The target is a plasmid stabilization protein from Verrucomicrobiaceae.

Target sequence: MTVHVLRSAHEDILKAARFYEKQEKGLGERVIAFLETEVMKLGETAGIHPVHRGFYRAVVQGAFPYYLIYYTVDSKGVHVRAILDHRRNPSKIRRRLRDV

Starting nanobody, numbered sequentially along the chain: QVQLVESGGGLVQAGGSLRLSCAASGRLIGIVYMGWFRQAQGKEREFVATIYLLSDDTYYTNSVKGRFTISRDDATNTVYLQMNSLKPEDTAIYYCAAKRLNSGGRVDLASNYQYWGQGTQVTVSS

Predicted complex (target, then binder):
Amino acid sequence: MTVHVLRSAHEDILKAARFYEKQEKGLGERVIAFLETEVMKLGETAGIHPVHRGFYRAVVQGAFPYYLIYYTVDSKGVHVRAILDHRRNPSKIRRRLRDV
Amino acid sequence: QVQLVESGGGLVQAGGSLRLSCAASGRLIGIVYMGWFRQAQGKEREFVATIYLLSDDTYYTNSVKGRFTISRDDATNTVYLQMNSLKPEDTAIYYCAAKRLNSGGRVDLASNYQYWGQGTQVTVSS
Repeated sequence: MTVHVLRSAHEDILKAARFYEKQEKGLGERVIAFLETEVMKLGETAGIHPVHRGFYRAVVQGAFPYYLIYYTVDSKGVHVRAILDHRRNPSKIRRRLRDV
Repeated sequence: QVQLVESGGGLVQAGGSLRLSCAASGRLIGIVYMGWFRQAQGKEREFVATIYLLSDDTYYTNSVKGRFTISRDDATNTVYLQMNSLKPEDTAIYYCAAKRLNSGGRVDLASNYQYWGQGTQVTVSS
């Protein structure tokens, strides 16, 4: 399936990458490369993840295991709507998901 | 996959100002530099300015320092080139370009950028 990263999710990725880049030069690109790989895997695995609040939710594993990928699936493919740190306050996650 | 669309070019008198915009769309996840190159008639395409999207560090060719400013808005899809104190020698087609993560090479070389816009003409009259 084709994977589409919506503007909201792209902004999430850049925010994450900028956070790590401030900690160490070069970490931001590592995070982007990692998240790009995880997002593209959804082309093969879409629809197998549990549904949370109307979205499929993939729990990311590996080098940066802090992220939840929220996505939907339709006839045009996979739509990645948000990529959020699962250590955030649940009420902030719920608020964010109303906006996507 | 990645589309870059420039706007804001035109005719301006020497000493004047223009603001170029580059709107990016498509699969942007791995883009880490966005910048501007220009090509005057009969010359090779040359570096003008670029911005690193992860730190907002900026780089300029010497001939535009102090006159041109590259910036991005809070959304990461648009970059701008504010061109002040324009000179006839700034006359060129201005191209937006984007460079992927881990693609290597110097940021001031056009061959190291993977995506290009169609260009917008800037003409500075004396």

Every structure here was predicted, and every binding outcome was inferred from those predictions rather than measured.

Round 1 made the mutation L54->M in the nanobody's CDR2 loop, where the leucine nestled among the target's A17, G28, E29 and I32. The variant ranked far lower than the starting design, which remained the running best. It could not be placed on the target with confidence, so there were no new contacts to read. Methionine is hydrophobic and close to leucine in size, but it is unbranched and more flexible, which suggested that shape mattered at this spot as well as greasiness.

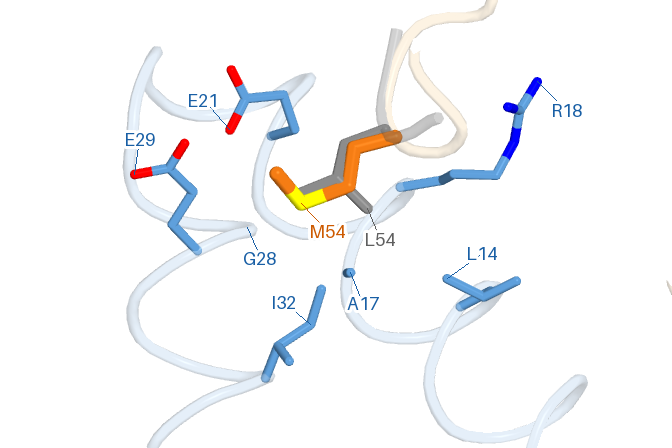
L54->M, with the old side chain in gray, the new one in orange, and target residues including A17, G28, E29 and I32 in blue. Throughout, dashed lines are the polar contacts of just the one model drawn; only those that persist from model to model count as bonds in the text.

Round 2 tried Y52->W, also in CDR2. The tyrosine lay against the target's E29 and made a hydrogen bond to it. The result was a large predicted loss, with no dependable model of the complex. Tryptophan lacks the hydroxyl and carries its hydrogen-bond donor on a bulkier ring system, so it may have been unable to meet the glutamate in the same way.

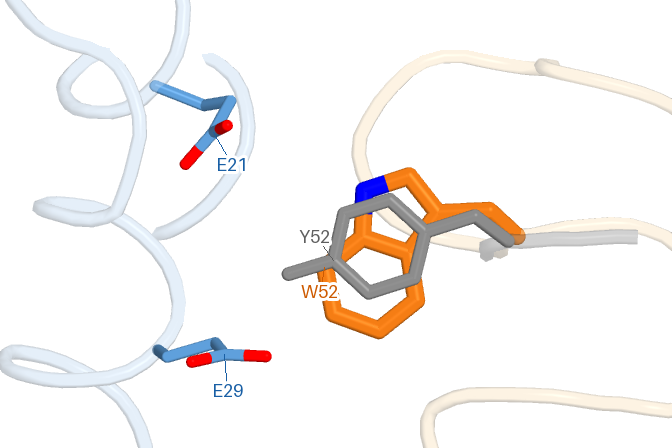
Y52->W beside the target's E21 and E29.

In round 3, the mutation was N102->F in CDR3, where the asparagine was linked to the target's E29 by a backbone hydrogen bond. It was predicted to be harmless but offered no advantage, and it was not kept. The hydrogen bond survived, as bonds involving backbone often do when a side chain changes. The new ring rested against the target's E29 and R30, and the binder's L54 picked up a contact with the target's E21. Apparently, touching more surface was not enough to make a better design.

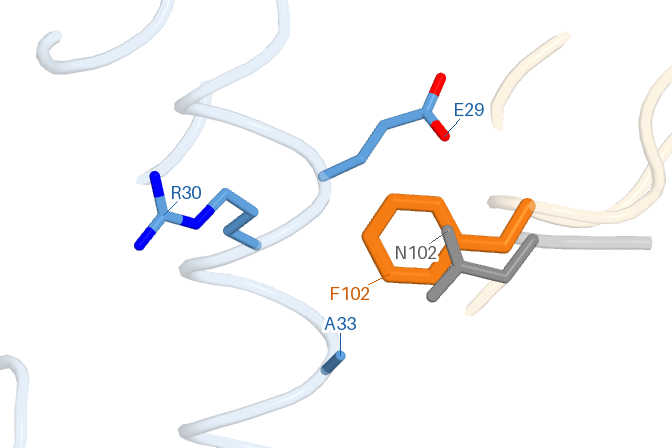
N102->F with the target's E29, R30 and A33.

Round 4 returned to the CDR2 leucine seated against the target's A17, G28, E29 and I32, with L54->Y. This was predicted to impair binding severely, and no reliable binding arrangement emerged. A plausible reading is that tyrosine's long, flat ring could not settle into the space that leucine occupied.

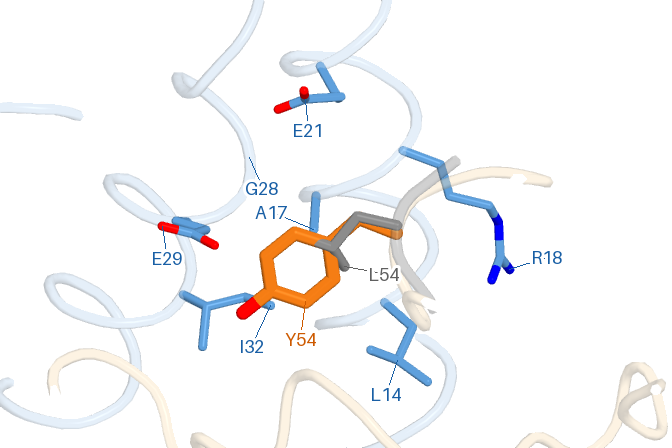
L54->Y among target residues including A17, E21, E29 and I32.

Round 5 replaced the same leucine, with the same target neighbors, through L54->W. The design ranked far lower than the running best, and its position on the target was left uncertain. Small residues like the target's A17 and G28 can leave a shallow hollow for a partner to fill, and tryptophan was probably too large for this one.

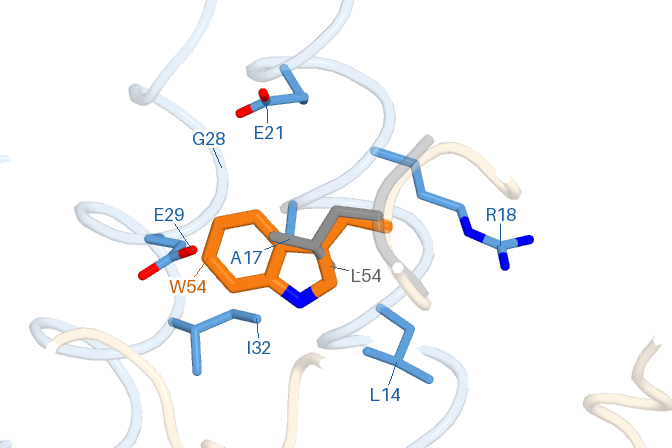
L54->W laid onto the earlier design's pose, near the target's A17, G28, E29 and I32.

Round 6 tested L54->E, putting a carboxylate where leucine had touched the target's A17, G28, E29 and I32. The mutation was predicted to diminish binding sharply, and it yielded no trustworthy complex. Burying a charge against nonpolar side chains is costly, and the target's acidic E29 may have added repulsion.

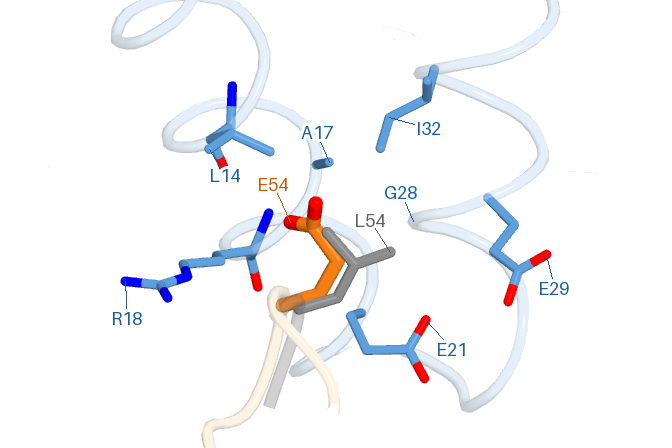
L54->E laid onto the earlier design's pose, with target residues including R18, E21, E29 and I32.

Round 7 moved one position along CDR2 for L53->I. This leucine's link to the target was a backbone hydrogen bond with R18. The variant ranked about level with the running best and was set aside. Isoleucine preserved the bond and added a contact with the target's L14. The position's main contribution may have come through the backbone, leaving room for a similar side chain.

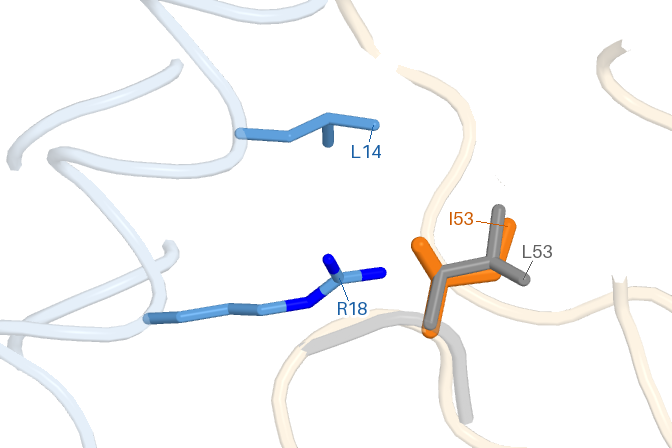
L53->I next to the target's L14 and R18.

Round 8 brought L101->H in CDR3, where the leucine lay along a target helix, touching E29, I32 and A33. This was a predicted gain, and the variant became the running best. Histidine retained those contacts and added a hydrogen bond to the target's E36, while the binder's I29 gained a contact with the target's V39. The ring likely suited this mixed surface because it could cover the nonpolar patch and still offer an NH group to the acid at its edge.

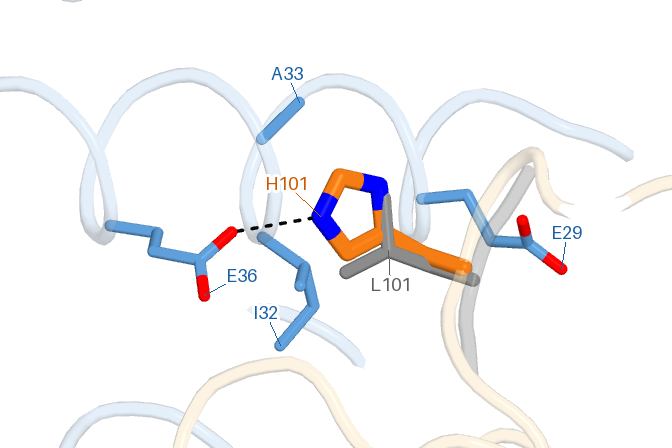
L101->H with the target's E29, I32, A33 and E36.

Round 9, now with H101 in the binder, made I29->D in CDR1. The isoleucine had been in contact with the target's I13, E36 and V39. The mutation was predicted to be very harmful. Aspartate still touched the target's I13 and hydrogen-bonded to its H10, but it no longer reached V39 and put a negative charge near E36. The binder's neighboring L28 also lost its hold on the target's H10, and the binder's R27 shifted from the target's M40 to H10. The new hydrogen bond probably could not repay the repulsion and the lost hydrophobic contact.

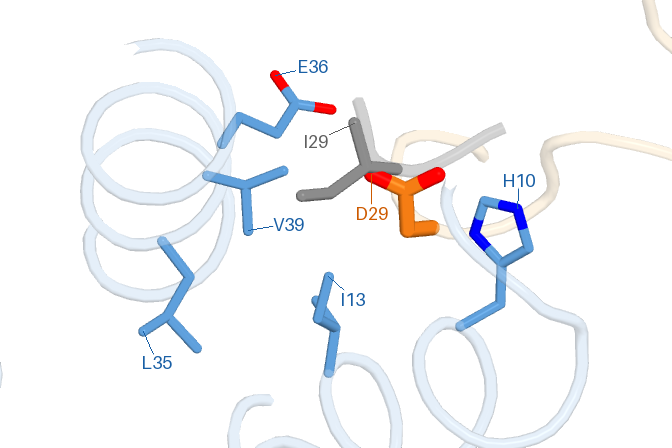
I29->D among the target's H10, I13, L35, E36 and V39.

Round 10 tried S111->E, at a CDR3 serine that had no consistent contact with the target. The ranking was essentially unchanged, and the running best kept its serine. Glutamate found no lasting partner either, so its charge presumably sat too far from the target to matter.

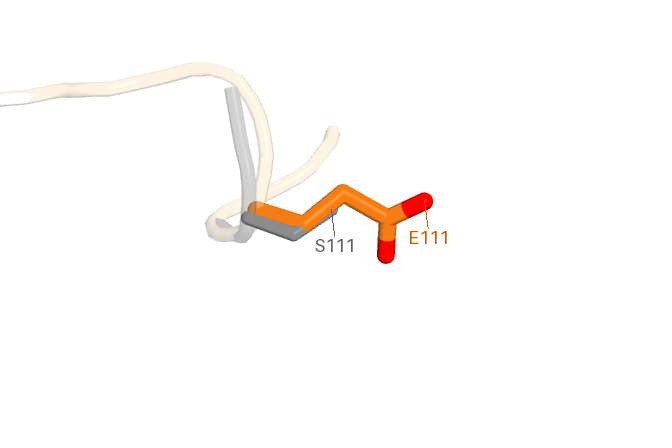
S111->E, with no target residue close enough to be drawn.

In round 11, H101->P replaced the CDR3 histidine that touched the target's E29, I32 and A33 and hydrogen-bonded to E36. A large predicted loss followed. Proline held only the contact with E29, and the effects spread across the interface. The binder's I29, D74 and A75 lost their respective contacts with the target's V39, R18 and R7, although new salt bridges joined the binder's R27 to the target's E36 and the binder's D56 to the target's R18. Proline cannot donate a hydrogen bond and restricts the backbone, so it may have both removed an anchor and changed how the nanobody sat.

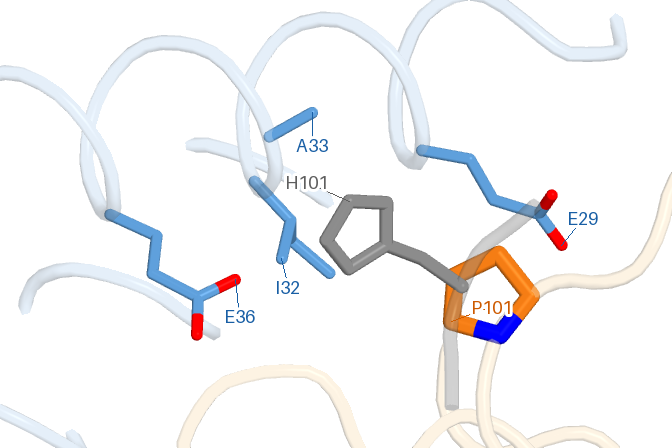
H101->P beside the target's E29, I32, A33 and E36.

Round 12 made G105->R, at a CDR3 glycine with no regular partner on the target. The mutation was predicted to improve binding and was carried forward, joining H101 in the new running best. The arginine itself made no persistent contact with the target. Elsewhere, the binder's V32 gained a contact with the target's I32, while the binder's H101 and N102 let go of the target's E29. These contacts did not explain the gain. Replacing glycine might have stiffened the loop, or the positive charge might have complemented the acidic helix from a distance, but both ideas are conjecture.

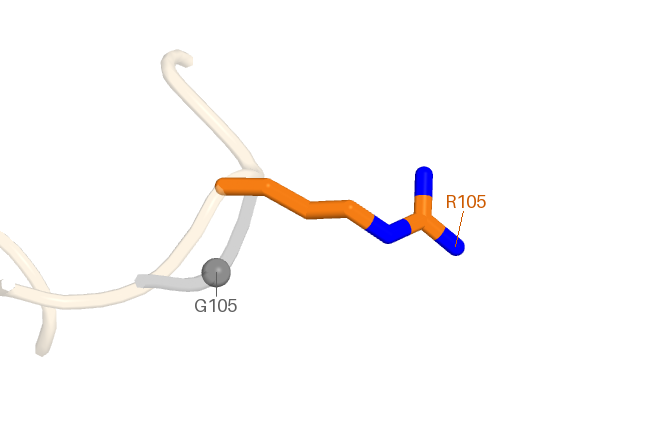
G105->R, with no target residue near enough to appear.

Round 13 tested H101->A. In the running best, this histidine leaned on the target's I32 and A33 and hydrogen-bonded to E36. The alanine variant ranked lower and was dropped. It lost all of those interactions and touched only the target's E29, though the binder's Y52 made new contacts with the target's E21, and its L54 with the target's R18. A methyl group was probably too small to cover the patch, and it had no donor to offer the glutamate.

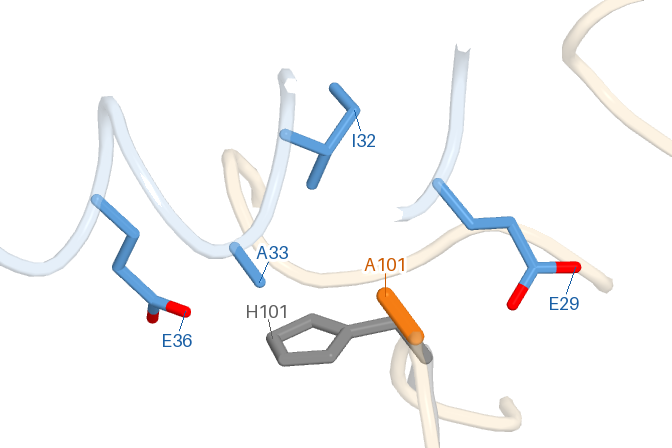
H101->A with the target's E29, I32, A33 and E36.

Round 14 went back to CDR2 with L54->H, at a leucine that by now touched the target's E21 as well as A17, G28, E29 and I32. The mutation was predicted to impair binding greatly, and the nanobody had no convincing placement on the target. A flat, polar ring was likely a poor substitute for a branched hydrocarbon in this hollow.

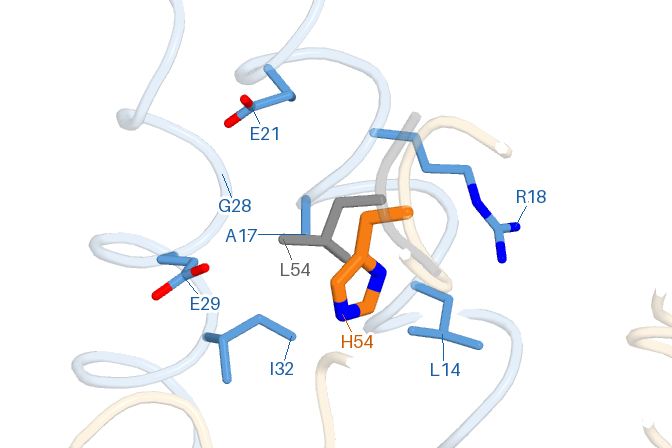
L54->H laid onto the earlier design's pose, near the target's A17, E21, G28, E29 and I32.

Round 15 made L54->T, changing the same leucine with the same set of target contacts. The outcome was a predicted loss, though a milder one than for the other replacements here. Threonine reached only the target's A17. The binder's Y52 lost its grip on the target's E29, and the binder's H101 slid from the target's I32 to E29, where the binder's N102 regained its backbone hydrogen bond. Threonine seemed small enough to be accommodated but too short to fill the space.

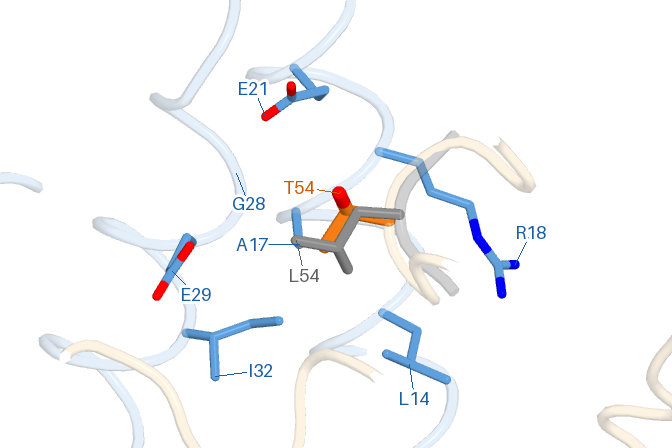
L54->T among target residues including A17, E21, G28, E29 and I32.

Round 16 tried H101->Y, replacing the ring that covered the target's I32 and A33 and bonded to its E36. The variant ranked about the same as the running best, which stayed in place. Tyrosine reproduced those interactions and also touched the target's E29, while the binder's V32 lost contact with the target's I32. The tie suggested that what mattered here was a feature histidine and tyrosine share, a ring bearing a hydrogen-bond donor.

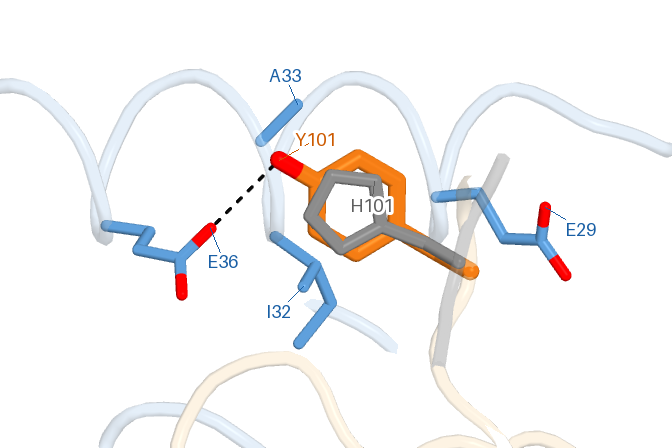
H101->Y alongside the target's E29, I32, A33 and E36.

The best design overall was the one from round 12, which carried L101->H and G105->R and ranked far higher than the starting nanobody.

Final sequence: QVQLVESGGGLVQAGGSLRLSCAASGRLIGIVYMGWFRQAQGKEREFVATIYLLSDDTYYTNSVKGRFTISRDDATNTVYLQMNSLKPEDTAIYYCAAKRHNSGRRVDLASNYQYWGQGTQVTVSS

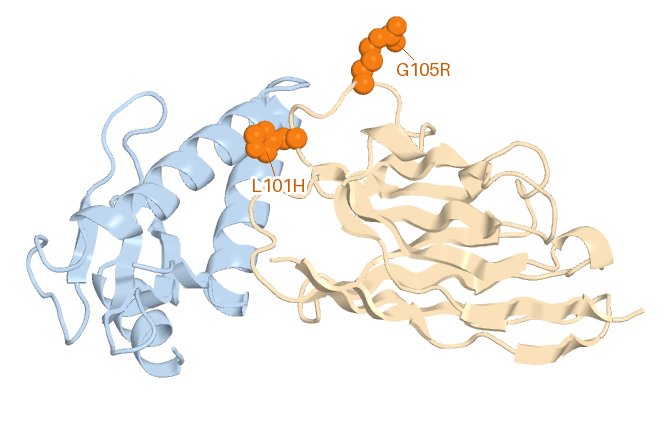
The whole final complex, with the target in pale blue, the binder in pale orange, and the changed side chains, H101 and R105, as orange spheres.

Taken together, the predictions favored a binder that fitted the nonpolar patches on the target's helices closely and offered polar partners to the glutamates beside them. Binder position 54 called for leucine against the target's A17, G28 and I32, since every replacement tried ranked lower. Position 101 did best with histidine or tyrosine, covering the target's I32 and A33 while hydrogen-bonding to E36. Tyrosine at binder position 52, paired with the target's E29, and hydrophobic isoleucine at position 29, against the target's I13 and V39, were also preferred, though each was compared with only one alternative. Modelled salt bridges from the binder's R100 to the target's E36 and from the binder's D74 to the target's R18 accompanied these contacts but were never tested directly.

Around that core, the predictions favored arginine over glycine at binder position 105, for reasons that stayed unclear, and were indifferent to the mutations tried at 53, 102 and 111. The changes they argued against were altering the size, shape or polarity of the binder's L54, enlarging its Y52 to tryptophan, putting alanine or proline at 101, and placing an acid at 29, close to the target's E36.